# Mutating a nanobody against a Knr4/Smi1-like protein

The nanobody covers a surface of loops, helices and strands where acidic side chains lie beside aromatic ones. This surface belongs to the target, a Knr4/Smi1-like domain-containing protein from Chryseobacterium.

Target sequence: MDIPKDLAEFLYWVKERTEKIWSIEDDNYPKGFYGAKWQPLSEEQIVQIEQKYAVSFTPEHKEFLKILHATDKKEIVEYEDEGELVTEECIFFYNWLEHEKEIREVMKEPYEWMFSDIESVNKVWLRSWGIKPKSLEKRREIFNRWFSYVPALLPLAGTRFIVSNNHLRWRPVLSVRGSDIVIMGWDFRAYLLEEIRDHLDIYVSVFDEEYQMFYP

Starting nanobody: QVQLVESVGGLVQPGDSLRLSCAASGPARRISSYAWFRQVPGKEREFVSHIGVGGSKYYADSVEGRFTISRDSAKRTVYLQMNTLAPEDTAAYYCAAREFGAFSSSPGNYFDSWGQGTLVTVSS

Co-folded model of the target and the binder:
Amino acid sequence: MDIPKDLAEFLYWVKERTEKIWSIEDDNYPKGFYGAKWQPLSEEQIVQIEQKYAVSFTPEHKEFLKILHATDKKEIVEYEDEGELVTEECIFFYNWLEHEKEIREVMKEPYEWMFSDIESVNKVWLRSWGIKPKSLEKRREIFNRWFSYVPALLPLAGTRFIVSNNHLRWRPVLSVRGSDIVIMGWDFRAYLLEEIRDHLDIYVSVFDEEYQMFYP
Amino acid sequence: QVQLVESVGGLVQPGDSLRLSCAASGPARRISSYAWFRQVPGKEREFVSHIGVGGSKYYADSVEGRFTISRDSAKRTVYLQMNTLAPEDTAAYYCAAREFGAFSSSPGNYFDSWGQGTLVTVSS
């Protein structure tokens, strides 16, 4: 299979392939995705979103928003918890027109969950922060100063964020869950290939060098 | 956990055909893809074939044109039709399945469930 390397061509390939897969009714597909379609944004909508949220999308993020953005259906996830079947409706990719509450909440999570790790059972305190103060207020002051240097993170899906600073040469996709930070993709194309592989109906072998970039 | 059970393999002659099947059972989980792997004792496990939920099929070069993978979604069963068998096809054959989740949760070639394997012997 010849998967496009150019980002825009790749995103159109993703659109065509996923929508074709989702057009087939099959009990093996995730509940809720039958007939799903991507809902791309216009240039004008992207500008309005940047103003509304006071954010700046990177070029690769804007291409994703213009070609894919979000689906018109939620994924239904089923799993077992303590012997019981649990069913949840999950936002696939965040819809910047419809999921304002969820987006604003998740944008706060890198700060809030990281600070919680300092104060909780995990007791995170970086060597570069010096001696850990006894005062909560002093600990927050040190954390706030450090956090002010963290690059902007904009949400894609779940706890996945794109590093959203055009001055950085390298802008990976990260999973950020407090102090647990995982590289989900070294670039956006690599991220999507891995993250939605099952929706793409592909096999990515260990011999694909682009795939290996997910797992250095 | 999805459980995978391969059919009984066999002893065959060069040039013969053999069909393996692998049935998935267990909780109401969805299966995005199946794969077949094989392993000769003392060697690393090698990829044989893969089939996705959309019917896309992939084969190792050593088996392409001779082996055919197929799936029956309603029966949650994957098949491997092995034609023109040769002594070098002698191996333990394993089926594997990848469960369909909200997002991928694991590295590239990871499969959530594996069968216990079935021996195919092609006499020399």

All structures and outcomes here come from computation, not laboratory measurement. Numbering is sequential along each chain, and residues are the nanobody's unless marked as the target's. Each variant is made from the working design, the best so far, and compared with it.

## H50L and V53Y

Q: In CDR2, H50 rests against target Y203 and V53 against target Y29. How do H50L and V53Y fare?

A: The variant ranks far worse and is dropped. It cannot be placed reliably, so contacts offer no explanation. Tyrosine may be too bulky at 53.

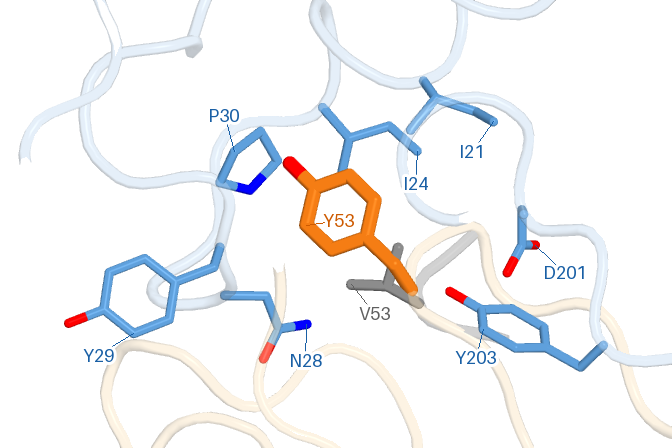
V53Y near target Y29 and D201, with the old side chain gray, the new one orange and target residues blue. Here and below, any dashes link polar atoms that lie close in one sampled model; the text goes by what most predictions agree on, which may be fewer bonds.

## S32F and E99W

Q: S32 in CDR1 hydrogen-bonds to target D198, which E99 in CDR3 grazes. What follows from S32F and E99W?

A: Predicted binding is far weaker, and the working design stands. No dependable complex emerges, perhaps because two large rings crowd target D198.

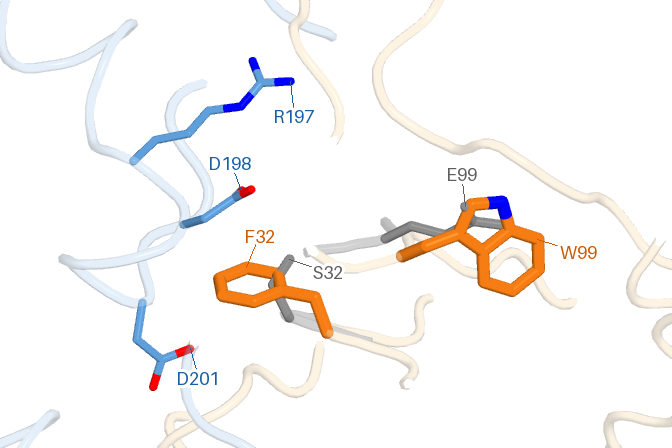
S32F and E99W near target R197, D198 and D201.

## R30S, G52D and G108R

Q: R30 in CDR1 lies along target D27 to P30, G52 in CDR2 skims target D201, and the CDR3 backbone at G108 hydrogen-bonds to target R197. What do R30S, G52D and G108R do?

A: They rank far worse and are discarded. The placement is uncertain, but both glycine replacements could bring like charges together.

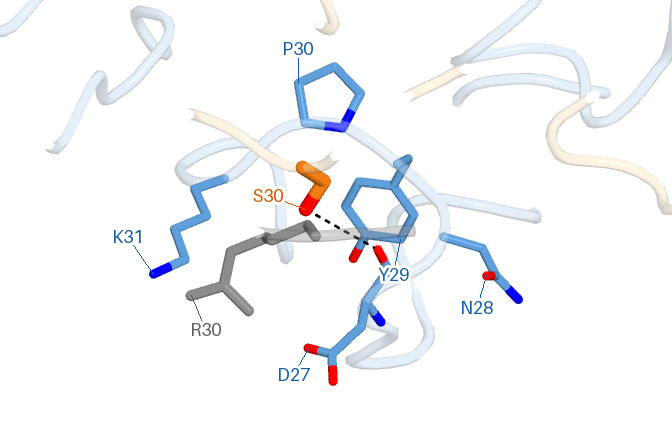
R30S beside target D27, N28, Y29 and P30.

## I31S and N109D

Q: The backbone of I31 in CDR1 hydrogen-bonds to target N28, while N109 in CDR3 meets target Y203 and V206. How do I31S and N109D compare?

A: With far weaker predicted binding, neither is kept. There is no trustworthy structure to show why.

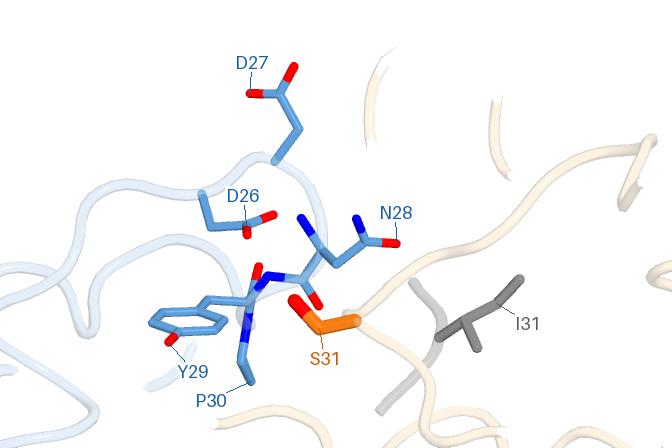
I31S, overlaid on the working design's pose, near target N28 and Y29.

## V53I and G101R

Q: V53 contacts target Y29, and G101 in CDR3 brushes target E75 and H199. What comes of V53I and G101R?

A: This variant ranks better and becomes the working design. I53 reaches target N28 as well as Y29, and the R101 backbone hydrogen-bonds to target D198, although S32 loses its own bond there. Isoleucine may fit the loop more fully, and arginine may suit the acidic surroundings, but their effects are not separated.

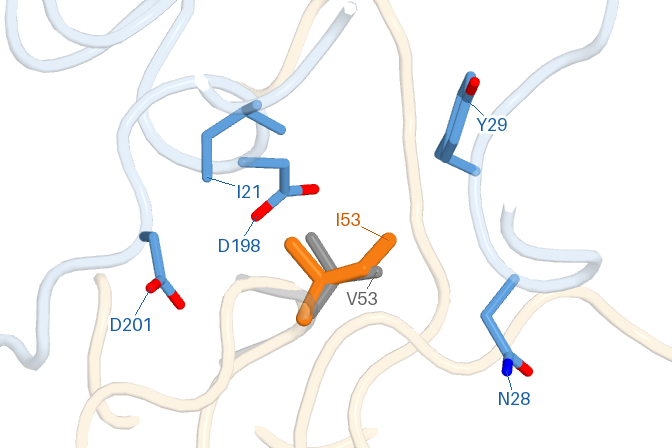
V53I near target N28, Y29 and D201.

## S32E and R98G

Q: S32 now only grazes target D198. R98 in CDR3 forms a salt bridge with that aspartate, close to the like-charged target R197. What happens with S32E and R98G?

A: Predicted binding weakens greatly, so both are rejected. No clear pose results. Removing a salt bridge while adding a nearby acid probably turns attraction into repulsion.

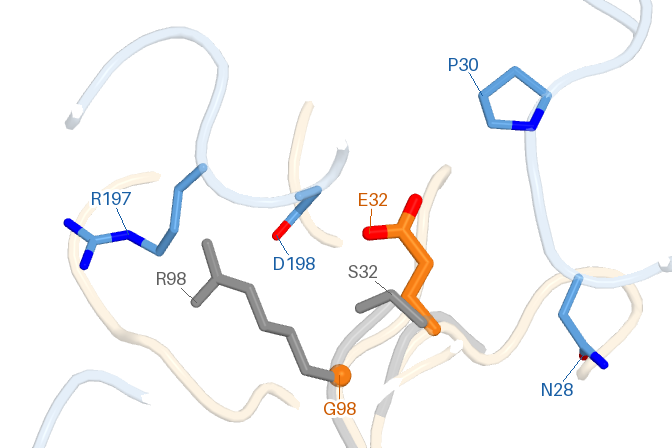
S32E and R98G, overlaid on the working design's pose, near target R197 and D198.

## G55H and S106T

Q: G55 in CDR2 lightly touches target D201, as S106 in CDR3 does target E194. Where do G55H and S106T rank?

A: They rank better and join the working design. H55 still only skims target D201, and T106 adds a faint contact with target R197. These small differences do not explain the gain.

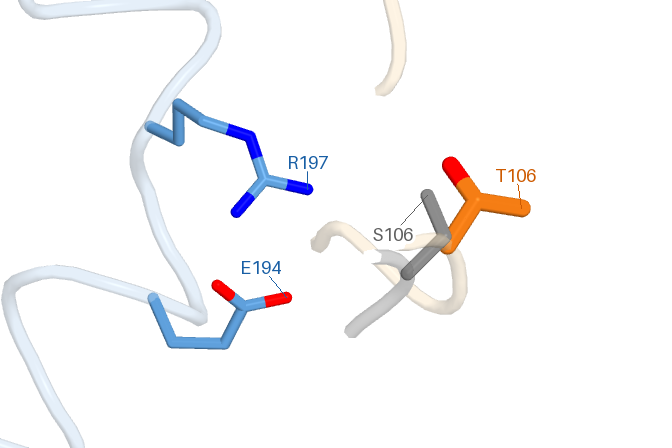
S106T beside target E194 and R197.

## I53A and T106S

Q: I53 leans on target N28 and Y29, and T106 brushes target E194 and R197. What is the effect of shortening both with I53A and T106S?

A: Predicted binding is far weaker, so I53 and T106 stay. A53 keeps the backbone bond to target D201 but loses the other loop contacts, and S106 has no lasting partner. Alanine is probably too short to reach target Y29.

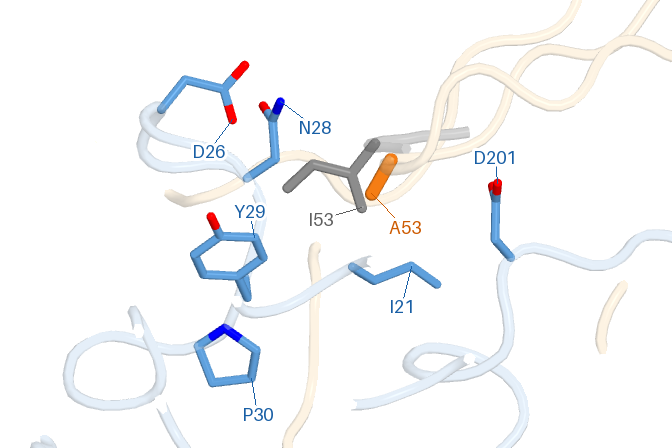
I53A near target N28, Y29 and D201.

## R101S, T106S and N109D

Q: The R101 backbone bonds to target D198, T106 skims target E194 and R197, and N109 grazes target V204. How does CDR3 take R101S, T106S and N109D?

A: The variant ranks worse and is set aside. Contacts change little, and S101 keeps the backbone bond. A more negative loop may suit this acidic surface less well.

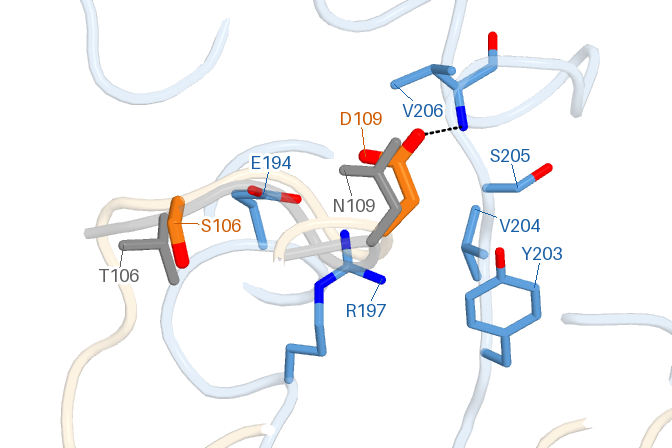
N109D and T106S with target E194, R197, Y203 and V204.

## S56E and F100L

Q: S56 in CDR2 hydrogen-bonds to target D201, and F100 in CDR3 sits against target P30, D198 and H199. What do S56E and F100L bring?

A: They bring much weaker predicted binding and are dropped. E56 gains a salt bridge to target R17 but loses serine's side-chain bond. L100 retains only target D198, and I53 leaves target Y29. These losses probably outweigh the new bridge.

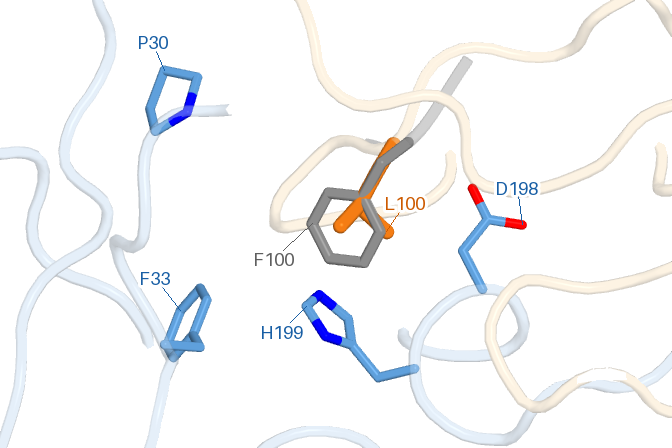
F100L among target P30, F33, D198 and H199.

## Y58L and F103D

Q: Y58 in CDR2 lies against target I202 and Y203, while F103 in CDR3 nestles among target F92, F93, A157 and E195. How do Y58L and F103D perform?

A: The pair ranks far worse, leaving the working design unchanged. No reliable arrangement is found. Aspartate would plausibly be costly in a largely nonpolar pocket beside a glutamate.

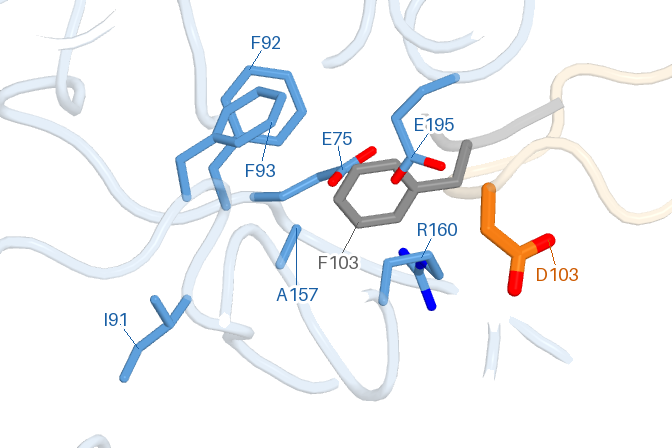
F103D near target F92, F93, A157 and E195.

## R29V, S32G and S33A

Q: In CDR1, R29 brushes target N28, S32 brushes target D198, and S33 has no consistent partner. What results from R29V, S32G and S33A?

A: Predicted binding is stronger, and all three enter the working design. Their own contacts are slight, but hydrogen bonds appear from the H55 backbone to target D201 and from S104 to the backbone of target E194. Smaller side chains may let neighbouring loops settle closer.

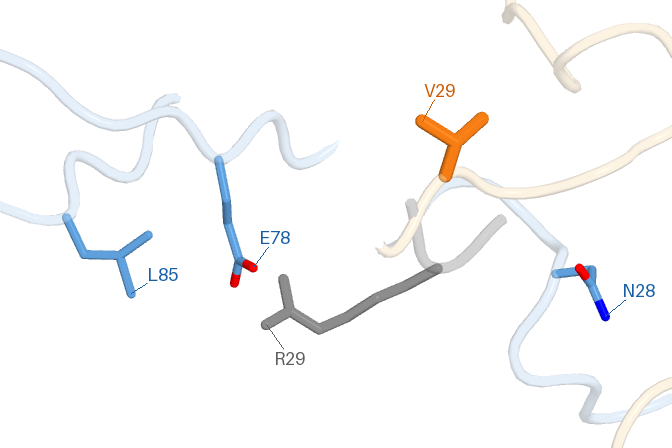
R29V with target N28, E78 and L85.

## G52Y and F103Y

Q: G52 skims target D201, and the pocket around F103 now includes target I196. How do G52Y and F103Y rank?

A: They rank far worse and are not retained. Without a credible pose, the cause stays open: a ring at 52 could clash, or the hydroxyl at 103 could resist burial.

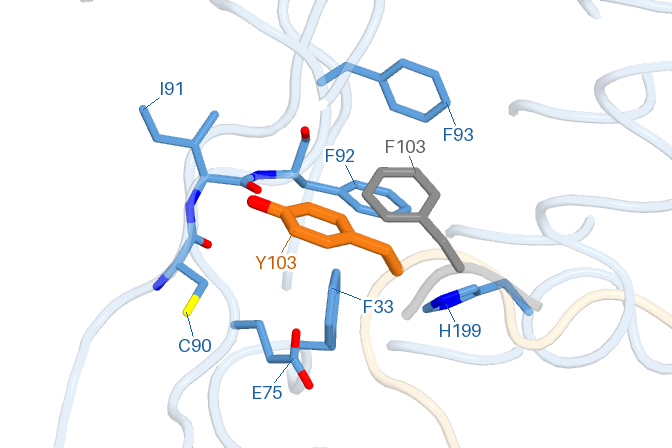
F103Y, overlaid on the working design's pose, near target F33, F92 and F93.

## I53N and F103Y

Q: I53 touches target D26, N28 and Y29, and F103 occupies its pocket. What if F103Y comes with I53N?

A: Predicted binding is far weaker, and both are discarded. N53 hydrogen-bonds to the backbone of target N28 but loses target D26 and Y29. Y103 meets target R160 and E195, giving up the nonpolar partners. The new polar contacts seem a poor trade for hydrophobic ones.

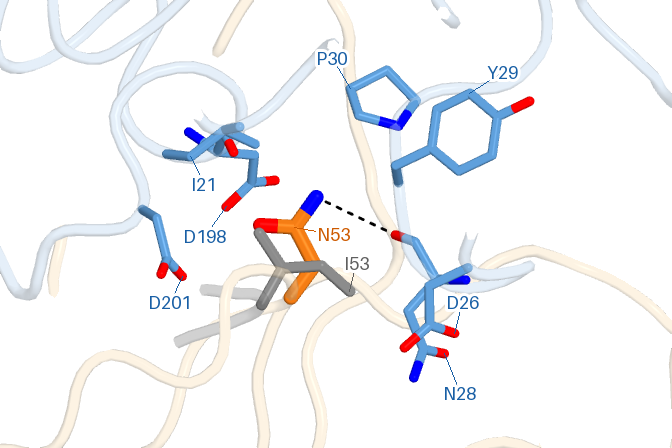
I53N near target D26, N28 and Y29.

## Y58D and R101L

Q: Y58 covers target I202 and Y203, while R101 now only grazes target D198 and H199. What do Y58D and R101L change?

A: The variant ranks worse, so the working design holds. D58 keeps target Y203 and hydrogen-bonds to target S205 but loses target I202. The L101 backbone bonds to target D198. Lost aromatic surface or a more negative charge could be responsible.

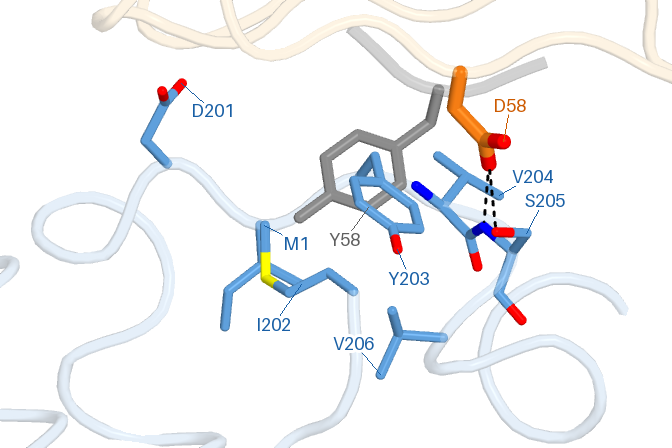
Y58D near target I202, Y203 and S205.

## G52T and F103H

Q: G52 is just within reach of target D201, and F103 contacts target F92, F93, A157, E195 and I196. How do G52T and F103H turn out?

A: Far weaker predicted binding rules the pair out. T52 hydrogen-bonds to target D201 and H103 to target E195, but the nanobody shifts. H55 and S56 lose hydrogen bonds, and H103 misses target F93, A157 and I196. Threonine may displace CDR2, and histidine may be too polar for the pocket.

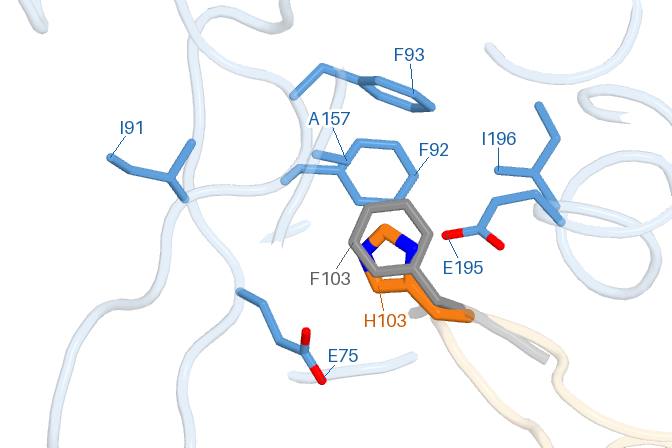
F103H among target F92, F93, E195 and I196.

## The resulting design

The best design overall carries R29V, S32G, S33A, V53I, G55H, G101R and S106T. It ranks far better than the start, and its interface is predicted with confidence.

Final sequence: QVQLVESVGGLVQPGDSLRLSCAASGPAVRIGAYAWFRQVPGKEREFVSHIGIGHSKYYADSVEGRFTISRDSAKRTVYLQMNTLAPEDTAAYYCAAREFRAFSSTPGNYFDSWGQGTLVTVSS

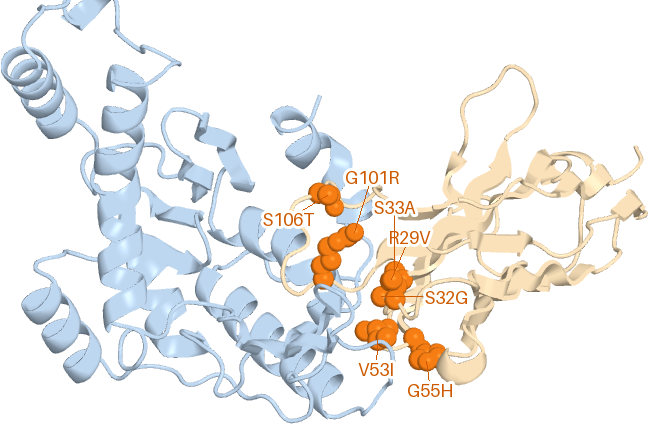
The final complex, with the target pale blue, the nanobody pale orange and mutated side chains as orange spheres.

## What this target wants

Because mutations always come in groups here, preferences at single positions are inferences. The predictions favor phenylalanine at 103 against target F92 and F93, aromatic rings at 100 and 58 against target P30 and Y203 respectively, and a medium-sized, branched hydrophobic residue at 53 beside target Y29.

Around these, they favor keeping R30 along target N28 to K31, R98 paired with target D198, and the hydrogen bonds from residues 53 to 56 to target D201. Small hydroxyl-bearing residues at 104 to 106 complete the interface at target E194, E195 and R197, with threonine preferred at 106. Glycine appears to suit 32 and 52, and arginine 101.

The predictions disfavor bulk at 32 or 52, polar replacements at 53 or 103, and added acidic residues. Here a new hydrogen bond or salt bridge does not rescue a variant that also gives up substantial hydrophobic contact.